# A nanobody against a DUF3847 domain-containing protein

Target, a DUF3847 domain-containing protein from Bacillota: MDKRQELLEKLDILVQEIEKAKKIVDDEKKQYLNNYENRIEVIIKKLREGTLPTFKGGLIGTMRGISEYDTLASIKELYDAASDVDLFYIKECQKW

Starting nanobody, numbered sequentially rather than by an antibody scheme: EVQLVESGGGLVQAGGSLRLSCVASGITLGSNMLAWYRQPPGNERDWVATILGDRTVYADSVKGRFTVSRDNAKNTLYLQMNSLEPEDTATYYCWDADDDIWGQGTLVTVSS

Predicted starting complex, target first:
Amino acid sequence: MDKRQELLEKLDILVQEIEKAKKIVDDEKKQYLNNYENRIEVIIKKLREGTLPTFKGGLIGTMRGISEYDTLASIKELYDAASDVDLFYIKECQKW
Amino acid sequence: EVQLVESGGGLVQAGGSLRLSCVASGITLGSNMLAWYRQPPGNERDWVATILGDRTVYADSVKGRFTVSRDNAKNTLYLQMNSLEPEDTATYYCWDADDDIWGQGTLVTVSS
Repeated sequence: MDKRQELLEKLDILVQEIEKAKKIVDDEKKQYLNNYENRIEVIIKKLREGTLPTFKGGLIGTMRGISEYDTLASIKELYDAASDVDLFYIKECQKW
Repeated sequence: EVQLVESGGGLVQAGGSLRLSCVASGITLGSNMLAWYRQPPGNERDWVATILGDRTVYADSVKGRFTVSRDNAKNTLYLQMNSLEPEDTATYYCWDADDDIWGQGTLVTVSS
């Protein structure tokens, strides 16, 4: 499986976990997650189009995206999905 | 002021070991995405390893020989380097990716 497709699959899982988290958090955190999801959808679009620039760090910023709220950082599946994206990107995608 | 300071570099024989330290001041490393890079003489900076929370990933060239860790009580990132080879000769830099702050580097020279 090529690395672009693997990254897209990890991003799809992250979007699913964001949607699950939105169902169990308050309105402030739901709006935060909506904004985060919107940024991820832009990344997905650019990745499919082949127009995503190369970043030296993480693709989605797991720390700044999830750990801003203790409640969000404690949702293991969400944190794992976000960190899976960034760690895969760092290891496999900065030189493709 | 905010800074990262690497130490622990030096001259070592092939097969030897070194532990590098990266001490942060002015910021808390916490669960940030932190990385080690290295710059061999006359070459570009290459990624070595990343830690994010308690998860780690390594470049294929160092996997099994290098271990990254963090001690939040000391606000310090470590790189344990074992089974060193001459090809590991480089200036090693730590990087806080979340704050976009680099250290000044510490030189590692591995002699054959």

All structures and outcomes described here were predicted by computation, and none was measured in an experiment.

## The CDRs against the target's helices and glycine-rich loop

The first mutant changed the nanobody's Arg55 to Lys in CDR2 and Asp98 to Tyr in CDR3. Arg55 had formed a salt bridge with target Asp84 and contacted Asp80, Ser83 and Leu87, while Asp98 had met target Met63 and Arg64. The pair gave a predicted gain and became the current lead. In a shifted pose, Lys55 bridged to both Asp80 and Asp84, and Tyr98 lay against Arg64. Either better charge pairing or the added aromatic surface may have helped.

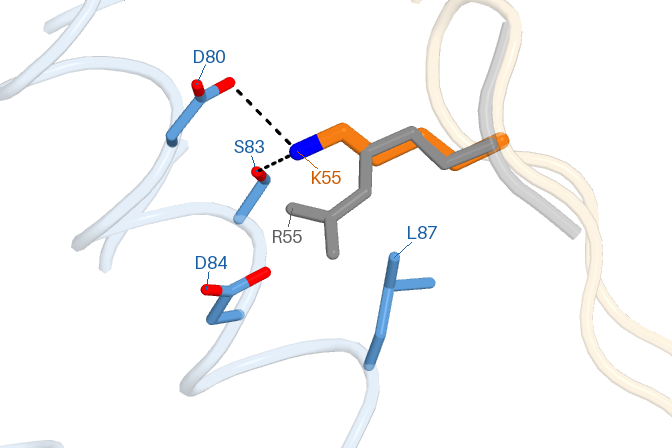
Arg55 to Lys, with the old side chain in gray, the new in orange, and target Asp80, Ser83, Asp84 and Leu87 in blue. The close-ups each come from a single predicted structure, whose polar contacts are dashed; the text goes by what most predictions agree on, which may be fewer bonds.

Next came Thr50 to Asp in CDR2 and Tyr98 to Pro. Thr50 had rested on target Ile90, and Tyr98 had hydrogen-bonded through its backbone to target Arg64. The result was a large predicted loss. No binding arrangement could be modelled reliably, but a charge beside isoleucine and a proline constraining CDR3 were both plausible causes.

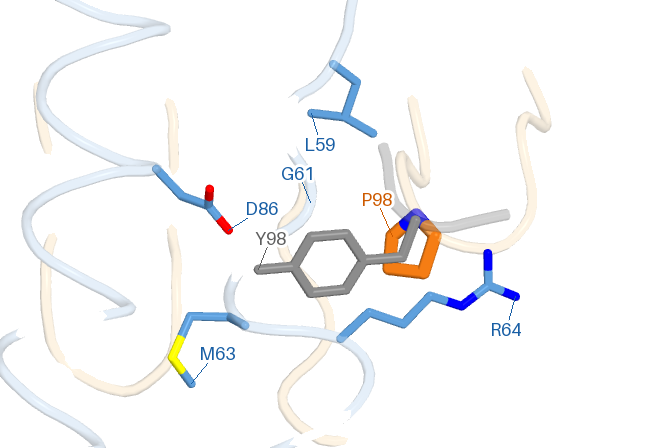
Tyr98 to Pro, overlaid on the earlier pose, near target Leu59, Gly61, Met63, Arg64 and Asp86.

Ser31 to Arg in CDR1 was paired with Trp95 to Tyr in CDR3. The serine had grazed target Ser67, and the tryptophan had leaned on target Phe55. This mutant was predicted to bind more tightly and took over as the current lead. Arg31 hydrogen-bonded to the backbone of Ser67, while Tyr95 kept the Phe55 contact and bonded to the backbone of target Gly57. Nanobody Ala97 also gained a main-chain bond to target Gly58. A closer fit to this glycine-rich loop may have outweighed losses elsewhere, including the salt bridge from framework Asp60 to target Lys91.

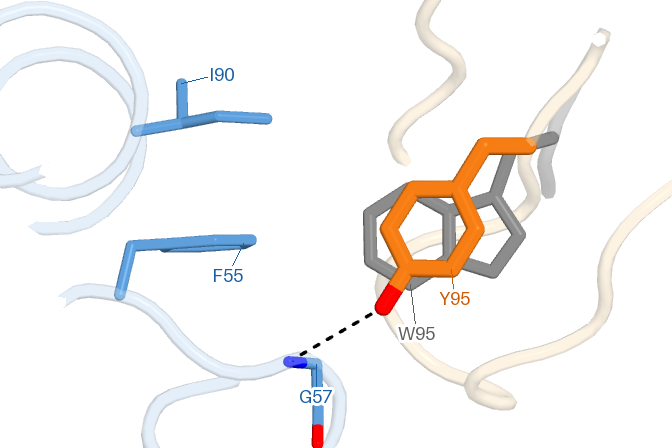
Trp95 to Tyr beside target Phe55, Gly57 and Ile90.

Another mutant combined Leu52 to Phe in CDR2 with Tyr95 to Ile. Leu52 had sat among target Met63, Ser83 and Leu87, and Tyr95 had held target Phe55 and Gly57. The combination was computed to be strongly unfavorable. Phe52 kept the same neighbors, whereas Ile95 lost Phe55 and the hydrogen bond, and nanobody Ala97 released target Gly58. This pointed toward position 95, although crowding at 52 could not be excluded.

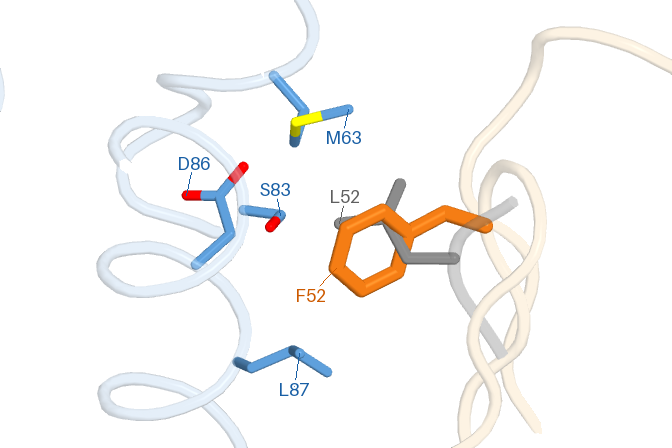
Leu52 to Phe among target Met63, Ser83, Asp86 and Leu87.

## CDR2 and CDR1 along the helices

Gly53 to Tyr placed a ring at a CDR2 position that had only brushed target Tyr79. The swap was predicted to stabilize the complex and was carried into the current lead. Tyr53 settled against Tyr79 and hydrogen-bonded to target Ser67, while nanobody Asp54 gained a bond to Tyr79. The side chain apparently filled unused space, with its hydroxyl reaching a polar partner.

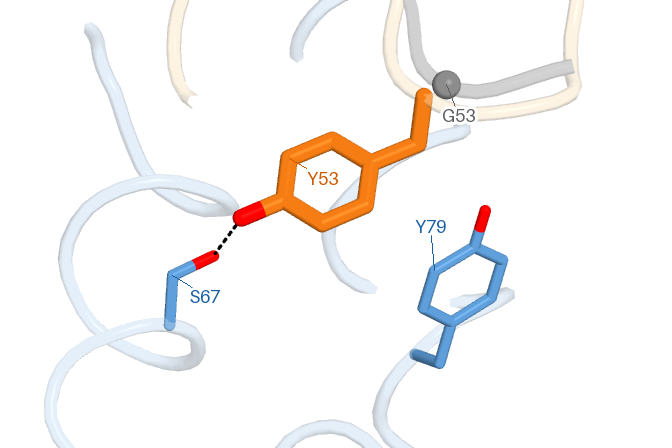
Gly53 to Tyr with target Ser67 and Tyr79.

Lys55 to Val was then tried with Tyr98 to Trp. Lys55 had paired with target Asp80 and Asp84, and Tyr98 by now lay against target Gly61, Arg64 and Asp86, hydrogen-bonding to the last. These swaps were expected to reduce affinity sharply. The pose moved, leaving Val55 with only target Leu87 and Trp98 with target Met63 and Arg64. Losing either the lysine's charge or the tyrosine's hydroxyl could have been costly beside these aspartates.

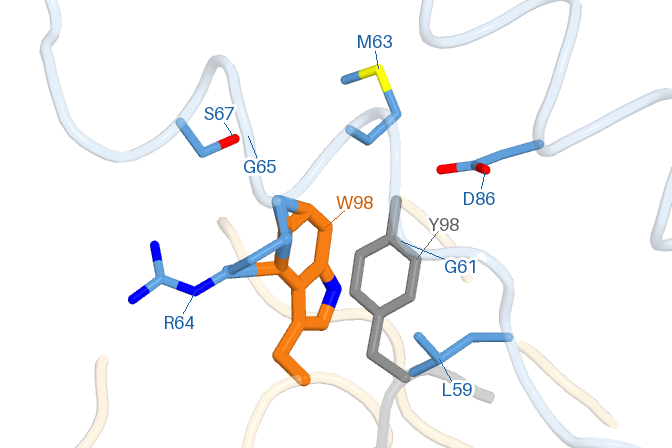
Tyr98 to Trp amid target residues including Gly61, Met63, Arg64 and Asp86.

In CDR1, Asn32 to Thr replaced a side chain that had hydrogen-bonded to target Arg64. Predicted binding was essentially unchanged, and the current lead kept asparagine. Thr32 scarcely reached Arg64, suggesting that this bond contributed little by itself.

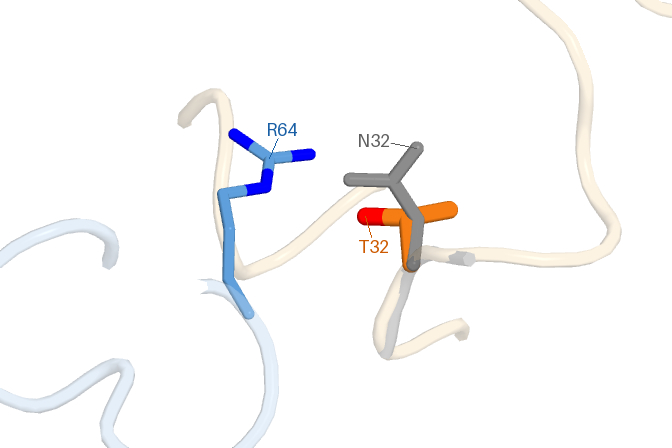
Asn32 to Thr next to target Arg64.

The adjacent swaps Tyr53 to Trp and Asp54 to Met altered residues that had hydrogen-bonded to target Ser67 and Tyr79, respectively. The mutant was predicted to bind far more weakly. Trp53 spread across target Met63, Ile66, Ser67, Ala73 and Tyr79, but the hydrogen bonds vanished and nanobody Tyr95 left target Phe55. Broader packing seemingly could not make up for lost polar contacts and a disturbed CDR3, though neither swap was tested alone.

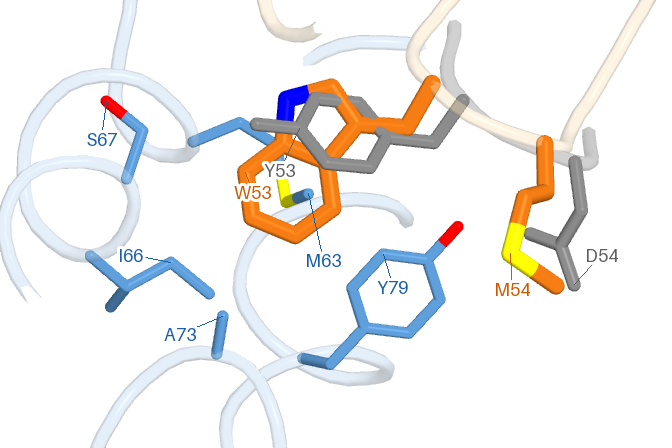
Tyr53 to Trp and Asp54 to Met with target Met63, Ile66, Ser67, Ala73 and Tyr79.

Gly30 to Ser changed a CDR1 residue that had no persistent partner on the target. It was computed to be neutral and was not retained. Serine found no lasting partner either, which probably explained the indifference.

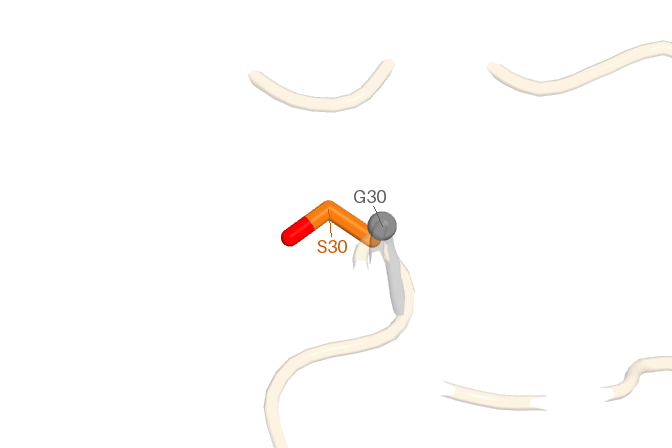
Gly30 to Ser, with no target residue near enough to be shown.

## CDR3 and the neighboring CDR1 residues

Asp100 to Asn removed a CDR3 charge that had paired with target Lys56, on a residue also touching target Gly57. There was no appreciable predicted gain or loss, so aspartate stayed. Asn100 preserved the Gly57 contact without the salt bridge, an ion pair that perhaps gained little over interaction with water.

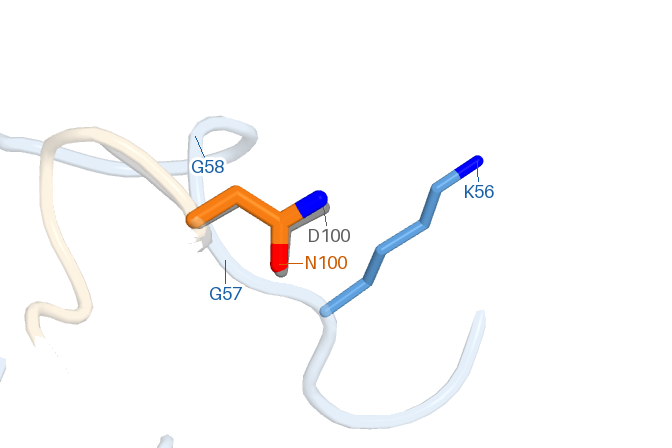
Asp100 to Asn beside target Lys56, Gly57 and Gly58.

Ala35 to Leu enlarged a CDR1 residue that had made only glancing contact with target Ile90. The swap was predicted to destabilize the complex severely. Leu35 reached target Phe55, but framework Tyr37 lost target Gln94, and nanobody Asn32 lost target Arg64. The extra bulk probably disturbed the seating of the surrounding surface.

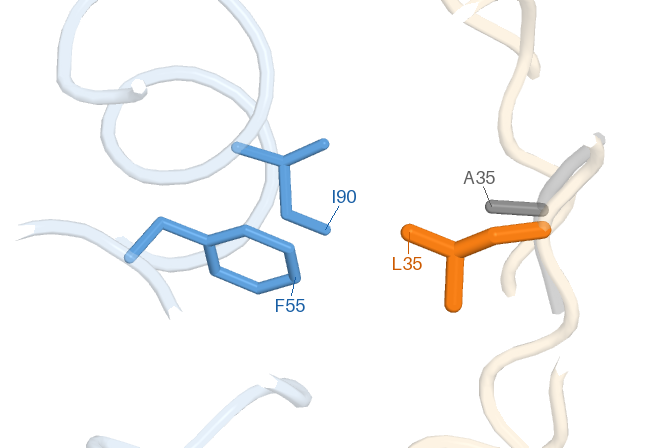
Ala35 to Leu with target Phe55 and Ile90.

Tyr98 to Lys and Asp99 to Ser were made together. Tyr98 had engaged target Gly61, Arg64 and Asp86, and Asp99 had formed a salt bridge with Arg64. A large predicted loss followed. Lys98 hardly met Arg64, and Ser99 had no stable contact. Removing a ring and an acid while adding positive charge likely suited the arginine poorly, but the separate effects were unresolved.

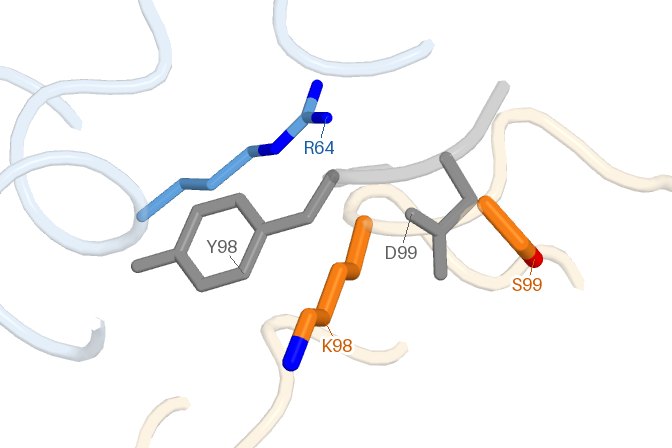
Tyr98 to Lys and Asp99 to Ser near target Arg64, with the earlier nanobody overlaid on the new pose.

Met33 to Arg in CDR1 accompanied Asp100 to Ser. Met33 had lain against target Asp86 and Ile90, and Asp100 against target Lys56 and Gly57. The mutant was computed to be highly unfavorable and yielded no trustworthy pose from which to read a cause. Since the charge at 100 had appeared dispensable, arginine beside Ile90 was a reasonable suspect, although the shorter serine might also have mattered.

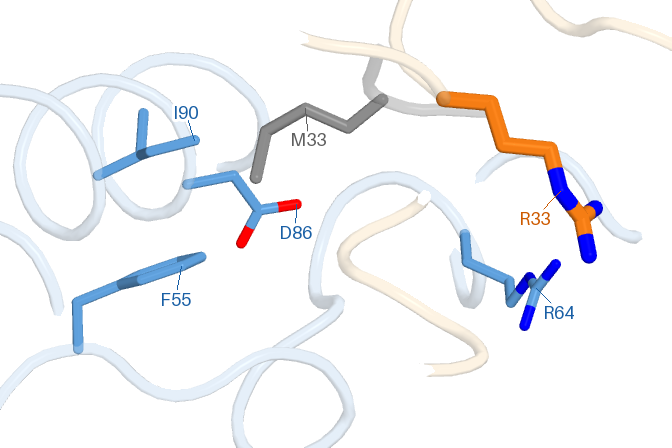
Met33 to Arg, overlaid on the earlier pose, with target Phe55, Arg64, Asp86 and Ile90.

Tyr95 to Lys exchanged the residue that had rested on target Phe55 and bonded to the backbone of target Gly57. This swap was expected to reduce affinity. Lys95 only skimmed those partners, suggesting that a flexible, charged chain was a poor substitute for the phenol ring.

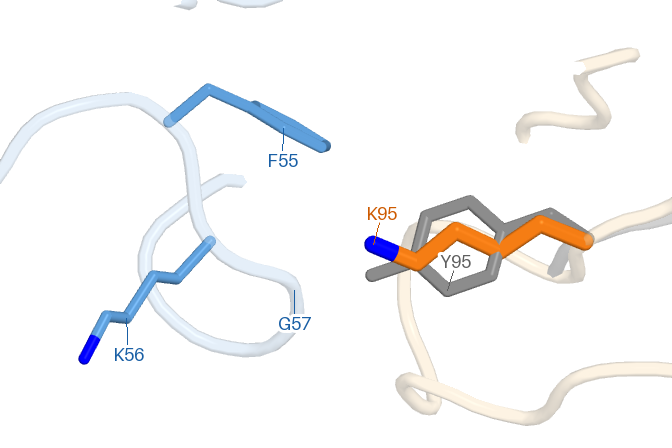
Tyr95 to Lys beside target Phe55, Lys56 and Gly57.

Tyr95 to Trp restored the starting residue at the same contact with target Phe55 and Gly57. The mutant was predicted to bind more weakly than the current lead. Trp95 touched both residues but lacked the hydrogen bond, and nanobody Tyr53 lost its bond to target Ser67. An aromatic ring alone thus seemed insufficient, which supported a contribution from Tyr95 to the earlier gain made alongside Arg31.

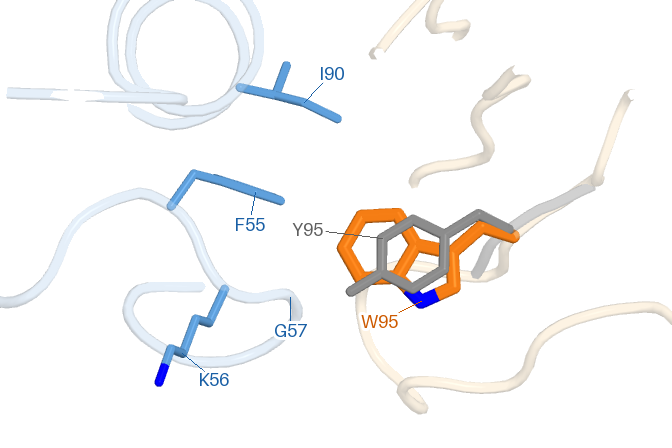
Tyr95 to Trp beside target Phe55, Lys56, Gly57 and Ile90.

Tyr53 to Leu was combined with Tyr98 to Glu. Tyr53 had contacted target Ser67 and Tyr79, and Tyr98 target Gly61, Arg64 and Asp86. The pair was predicted to destabilize the complex greatly. Leu53 touched target Met63 and Ser67 but lost Tyr79 and the hydrogen bond, while Glu98 formed a salt bridge with Arg64 and gave up Gly61 and Asp86. The new ion pair apparently could not replace what the tyrosines had jointly supplied.

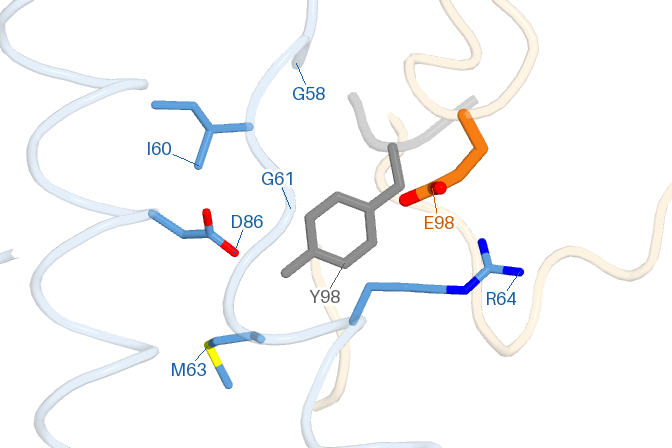
Tyr98 to Glu amid target residues including Gly61, Met63, Arg64 and Asp86.

## The whole interface

The best design overall carried Ser31 to Arg, Gly53 to Tyr, Arg55 to Lys, Trp95 to Tyr and Asp98 to Tyr. It showed a large predicted gain over the start, with an interface modelled at moderate confidence.

Its sequence was: EVQLVESGGGLVQAGGSLRLSCVASGITLGRNMLAWYRQPPGNERDWVATILYDKTVYADSVKGRFTVSRDNAKNTLYLQMNSLEPEDTATYYCYDAYDDIWGQGTLVTVSS

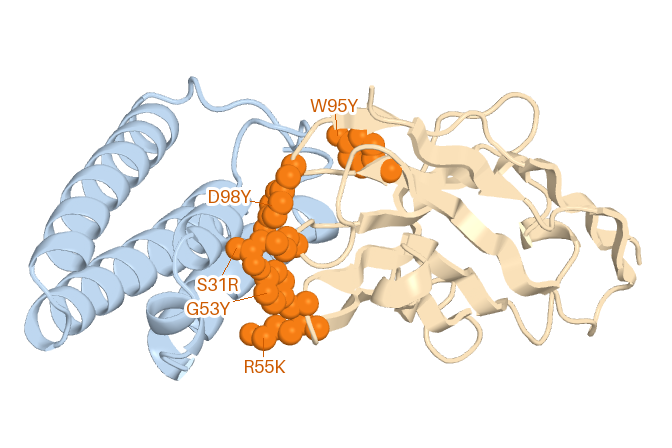
The final complex, with the target in pale blue, the nanobody in pale orange and the changed side chains as orange spheres.

The predictions favored side chains that combined packing with a hydrogen bond. The clearest cases, each supported by single swaps, were Tyr53 against target Ser67 and Tyr79, and Tyr95 against target Phe55 and Gly57. Paired swaps suggested, less firmly, a positive residue at 55 facing target Asp80 and Asp84, and tyrosine at 98 facing target Arg64 and Asp86, with an acid beside it at 99. The contribution of Arg31 was never isolated. Nanobody Met33, Trp47, Thr50 and Leu52 covered the hydrophobic patch around target Leu87 and Ile90 with uncharged surface.

The predictions disfavored a bulkier residue at nanobody position 35, every mutant that replaced one of the introduced tyrosines, and the pairs that put a charge at 33 or 50. Mild swaps at 30, 32 and 100 were tolerated but brought no predicted benefit.